Designing a Minibinder for a PRD Domain Protein

A phenylalanine presents its aromatic ring from a helix of our target, a PRD domain protein from Erysipelotrichaceae, with a lysine and a glutamate about one turn away. Our starting binder is a helical protein of 67 residues. All structures and binding outcomes here are computed predictions, not measurements.

Target: MSETKGGCFLMQDHYVITKLINNNVVFSTDAGGREIIVFGKAVGFGKKRGEGIDNSKIIKVFEPSDTKEKNFLMNLVEDIDPVYIDITTKIIALFESRLHCKVNVMMNISLSDHIHNAVRNKQEGFQVPLDILEEVKTMYPREFLIAKEGLDLIEKETRTTLSEDEAGYIVLHYINAQGQHFRSDAKIRLLFQEHVIQKIEQVYDVKLDHLSVYYSRFLTHLSFLAARLHDGQLLEASQSTLYPLLVQKYPRLEACTEMIAEIILNEFHMPVGEEEKGYLALHIHNLLKNLKMEESTDEATFK

Starting binder: MDKNKEELKEIRGHIGFNLILQFLAFLGTEDGEKILKAIEEFQKKGDFDSLLKLYRLVKEAEKRRRQ

Changes always refer to the binder. Each design is built on, and compared with, the best so far, called the working design.

Design 1. With D2E, H14Q and Y55F, the complex is predicted to be less stable. In the starting binder, His14 of helix 1 rests against the target's Asn104, Met106, Ser110 and Phe182, and Tyr55 of helix 3 against its Phe72. Asp2 has no lasting contact. Glutamine may be too polar beside Met106, but the variant cannot be placed reliably, so the cause is uncertain.

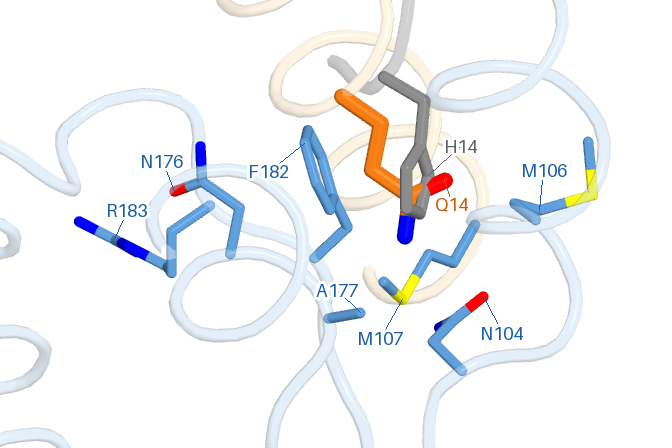
H14Q overlaid on the earlier pose near Asn104, Met106 and Phe182, with the old side chain gray, the new one orange and target residues blue. Only one of the repeated predictions is pictured each time, with dashes for its possible hydrogen bonds; the text follows the consensus of the predictions, so the two can differ.

Design 2. D2G, Q22M and L52I render the binder less sticky in the model, with no dependable placement. Methionine cannot reproduce Gln22's hydrogen bond to the target's Asp113. Isoleucine, branched close to the backbone, may also fit against the target's Phe72 differently from Leu52.

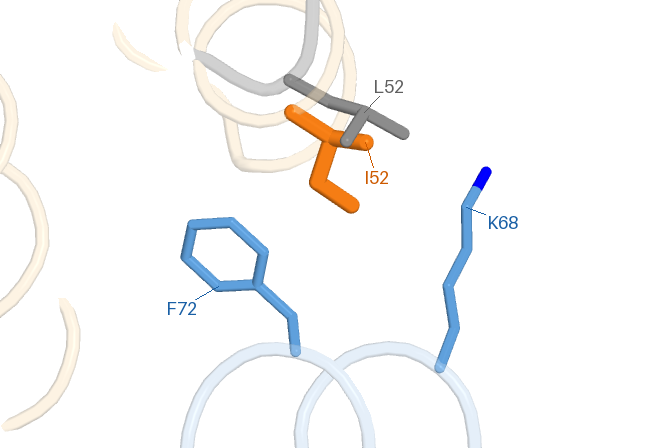
L52I beside the target's Lys68 and Phe72.

Design 3. N4K, L8K and K9E make predicted binding far weaker, and the binder's position becomes uncertain. Asn4 normally hydrogen-bonds to the backbone of the target's Glu63, while Leu8 lies on its Phe62 and Pro64. Lys9 has no regular partner. A charge replacing that nonpolar leucine is a plausible cost.

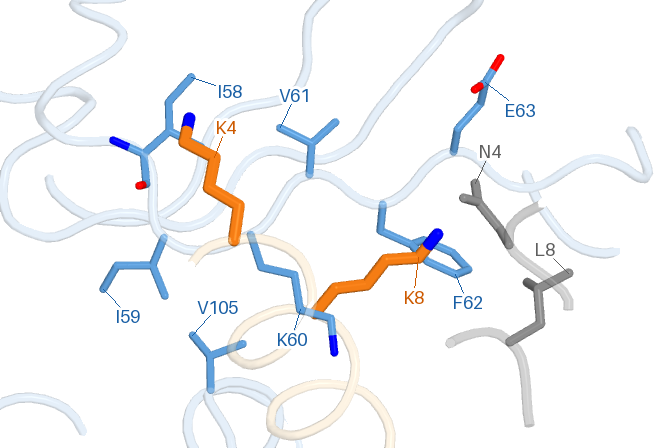
L8K and N4K overlaid on the earlier pose, near the target's Lys60, Phe62 and Glu63.

Design 4. The variant with F17V, Y55E and R65V is expected to bind much more loosely, and no clear pose emerges. Phe17 covers a broad target patch including Leu172, His173 and Asn176, which valine is probably too small to span. The binder also gives up Tyr55's ring against Phe72 and Arg65's hydrogen bond to Asn121.

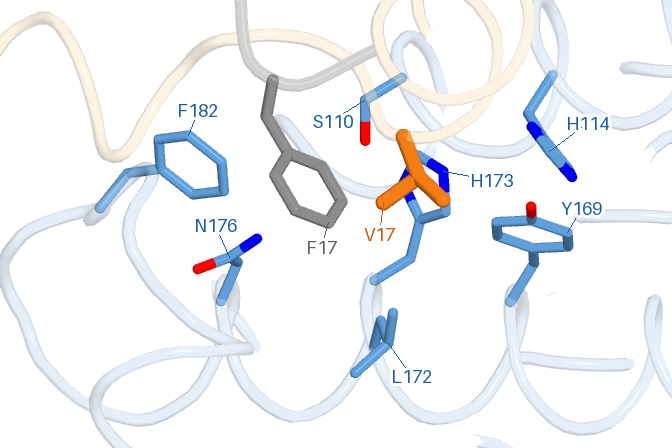
F17V overlaid on the earlier pose, near the target's Leu172, His173 and Asn176.

Design 5. Modelled engagement of the target intensifies greatly with H14I, F48L and L52E. Ile14 keeps the target's Asn104 and Met106 as neighbors but leaves Ser110 and Phe182, so a compact hydrophobic group may matter more than broad coverage. On helix 3, Leu48 touches Lys68, Glu69 and Phe72, just as phenylalanine does. Glu52 stays against Phe72 and adds a salt bridge to Lys68. We cannot divide the credit, and all three changes enter the working design.

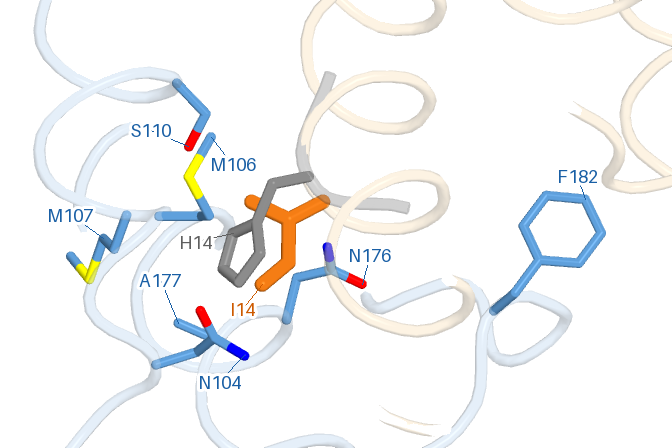
H14I among the target's Asn104, Met106, Ser110 and Phe182.

Design 6. The predicted affinity with K9Q, I14T and G46A trails that of the working design by a wide margin, and the pose is unresolved. Of these positions, only 14 starts with a steady contact. Threonine branches like isoleucine but is smaller and brings a hydroxyl, which may suit the target's Met106 poorly.

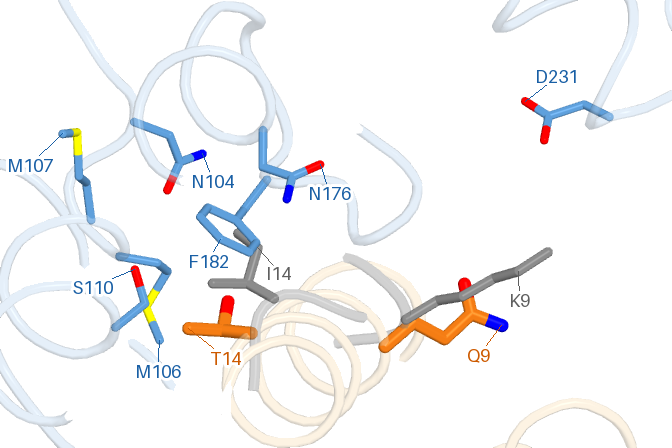
I14T and K9Q, with target residues including Asn104, Met106 and Asp231.

Design 7. If the binder acquires L8D, L24Q and R66V, the computed complex is less stable. Leu8 now rests on the target's Glu69. Aspartate there gains hydrogen bonds to Ser65 but puts two negative charges close together. Gln24 only grazes Tyr169, against which leucine packs. Val66 removes a likely repulsion from the target's Arg120, though it also loses contact with that residue. New hydrogen bonds do not guarantee a net gain.

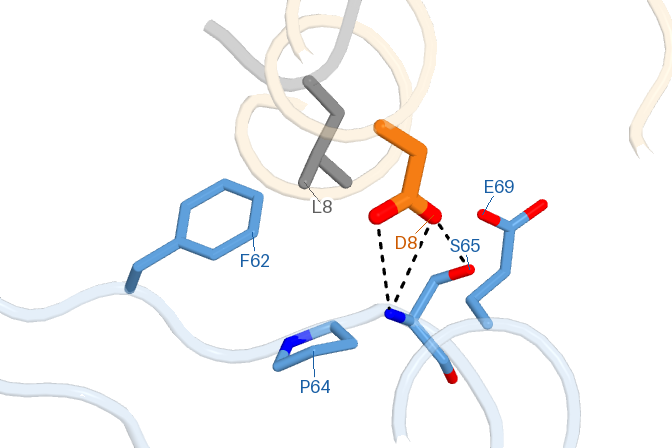
L8D near the target's Phe62, Pro64, Ser65 and Glu69.

Design 8. L24Y, K44Q and G46Q leave the modelled binder about as sticky as before. Tyr24 gives up leucine's contact with the target's Tyr169 and merely brushes Val128, suggesting that this contact is dispensable. Positions 44 and 46, in helix 2 and a loop, stay clear of the target before and after. The working design is unchanged.

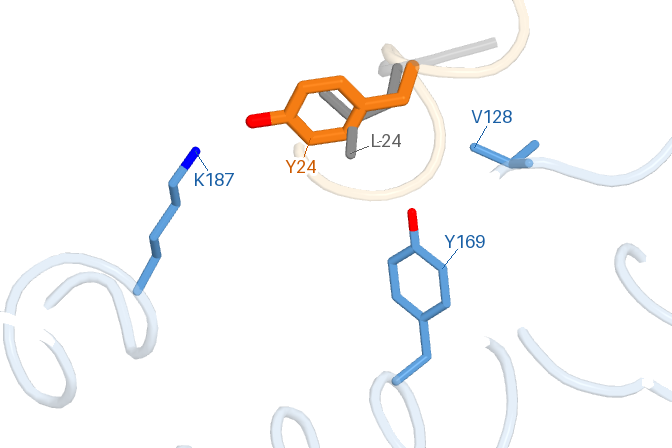
L24Y near the target's Val128, Tyr169 and Lys187.

Design 9. N18L, E52D and Y55I make expected binding much weaker, with no trustworthy pose. Asn18 hydrogen-bonds to the target's Asp113 and Ser110 backbone, which leucine's side chain cannot do. Isoleucine lacks the ring that Tyr55 lays on Phe72 and Leu76, and the hydroxyl it offers Asp79. Asp52 keeps the charge but shortens the reach.

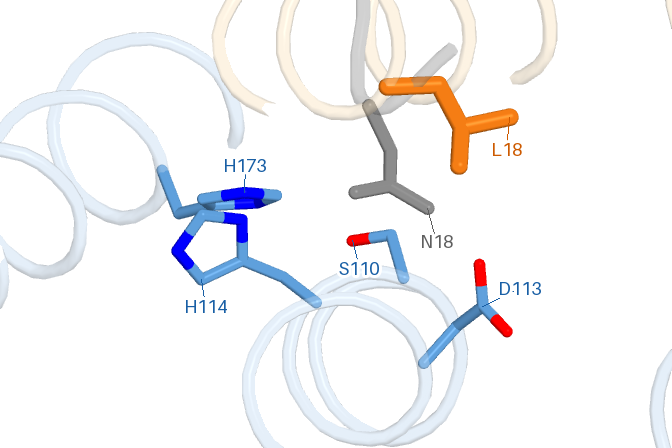
N18L overlaid on the earlier pose, among the target's Ser110, Asp113, His114 and His173.

Design 10. With G46I, L48N and E52D, the binder is predicted to hold far more loosely and cannot be positioned with confidence. A polar Asn48 and a shorter Asp52 probably cover the target's Phe72 less well. Replacing Gly46 could also strain its loop, although design 8 tolerates glutamine there.

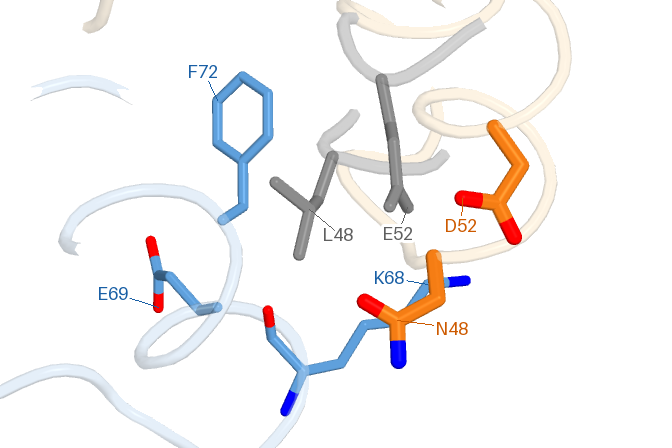
L48N and E52D overlaid on the earlier pose, beside the target's Lys68, Glu69 and Phe72.

Design 11. Computed engagement wanes sharply with I14H, F17H and N18E, and the binder shifts. His14 leaves the target's Met106 and hydrogen-bonds to His173, while His17 retains none of phenylalanine's steady contacts. Glu18 bonds to the target's His114 but sits near the like charge of Asp113. The new polar contacts apparently cannot repay the lost packing and the repulsion.

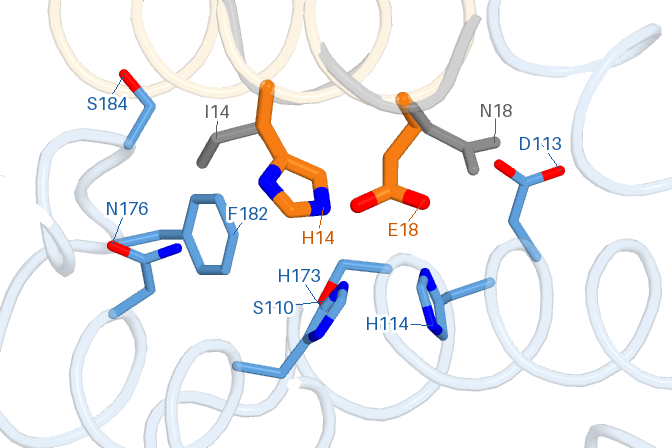
I14H and N18E near the target's Asp113, His114 and His173, with the old binder overlaid on the new pose.

Design 12. The predicted affinity with F17N, G46L and D49E falls far below the working design's. The binder moves, and Asn17 just skims the target's Ser184, abandoning the patch around Leu172 and Asn176. Glu49 loses Asp49's salt bridge to Lys68 despite having the same charge, and Leu46 finds no partner. As in designs 4 and 11, losing Phe17 is a likely contributor.

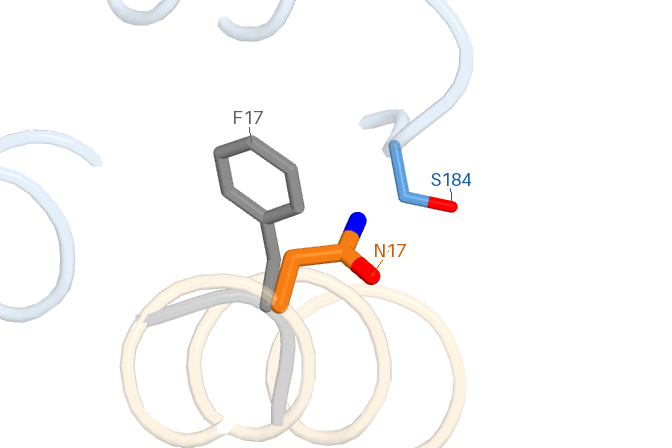
F17N near the target's Ser184, with the old binder overlaid on the new pose.

Design 13. Given N18S, Q22R and F23Y, the complex is expected to be more stable. Ser18 keeps the hydrogen bond to the target's Ser110 backbone and trades the one to Asp113 for one to His173. Arg22 upgrades glutamine's hydrogen bond with Asp113 to a salt bridge and lies against Asn117. The two may work as a pair, since position 23 has no lasting contact either way. Glu52's salt bridge disappears, so it seems inessential. All three changes carry forward.

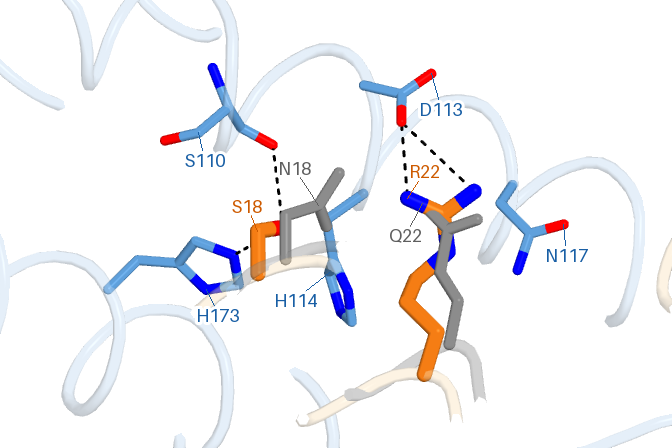
N18S and Q22R with the target's Ser110, Asp113, Asn117 and His173.

Design 14. I11F, Q43E and E62Q render the binder much less sticky in the model. Ile11 sits between the target's Phe62 and Met106. Phenylalanine keeps Phe62 but exchanges Met106 for Phe72 and Leu73, and neighboring contacts at binder positions 8, 15 and 18 are lost, perhaps because the ring is too bulky. Glu43 drops a faint contact with Asp185, while Gln62 preserves the hydrogen bond to Asn117.

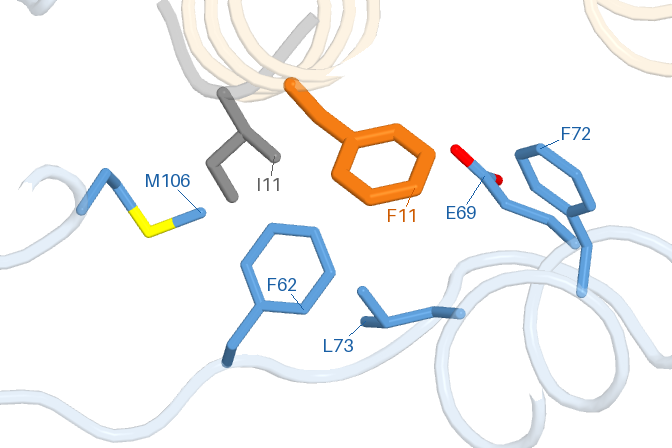
I11F among the target's Phe62, Phe72, Leu73 and Met106.

Design 15. L8K, L48S and E62A make predicted binding far weaker and displace the binder. Lys8 moves from the target's Glu69 to Thr67. Ser48 hydrogen-bonds to Glu69 but no longer covers Phe72, and Ala62 loses Asn117 altogether. As in design 10, a small polar residue at 48 seems a poor substitute for leucine.

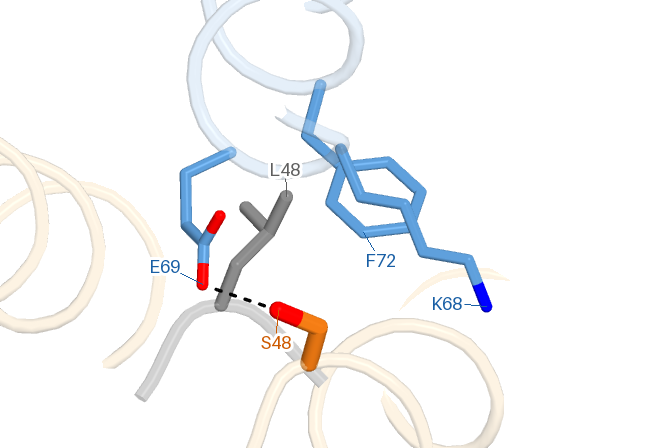
L48S beside the target's Lys68, Glu69 and Phe72.

The best overall is design 13, predicted to bind far better than the start. It carries H14I, N18S, Q22R, F23Y, F48L and L52E.

Final binder: MDKNKEELKEIRGIIGFSLILRYLAFLGTEDGEKILKAIEEFQKKGDLDSLEKLYRLVKEAEKRRRQ

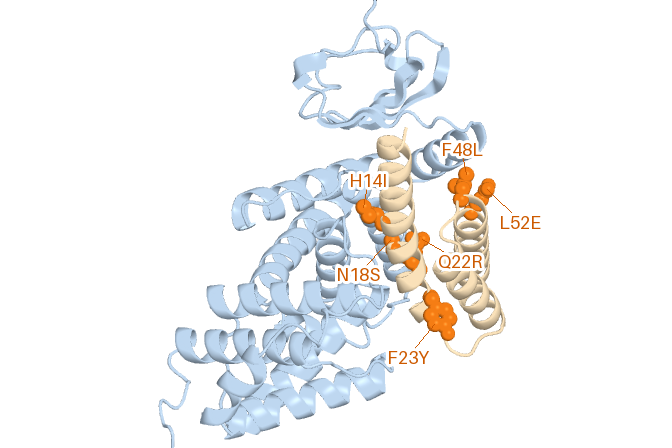
The final complex, with the target pale blue, the binder pale orange and the changed side chains as orange spheres.

What does this target want? Because the changes come in groups, each preference is an inference. Along helix 1, the predictions favor leucine at 8, isoleucines at 11 and 14 against the target's Met106, and phenylalanine at 17 over Leu172 and Asn176. A polar stretch follows, with a small hydrogen-bonding residue at 18 for Ser110 and His173 and a positive one at 22 for Asp113. The target's Phe72 is best surrounded by the binder's Ile15, Leu48, Glu52 and Tyr55, with Asp49 nearby to pair with Lys68.

The predictions disfavor charge at 8, extra bulk at 11, polar replacements at 14, 17 and 48, leucine or glutamate at 18, aspartate at 52 and replacement of Tyr55. Positions 24, 44 and 46 appear to allow some freedom.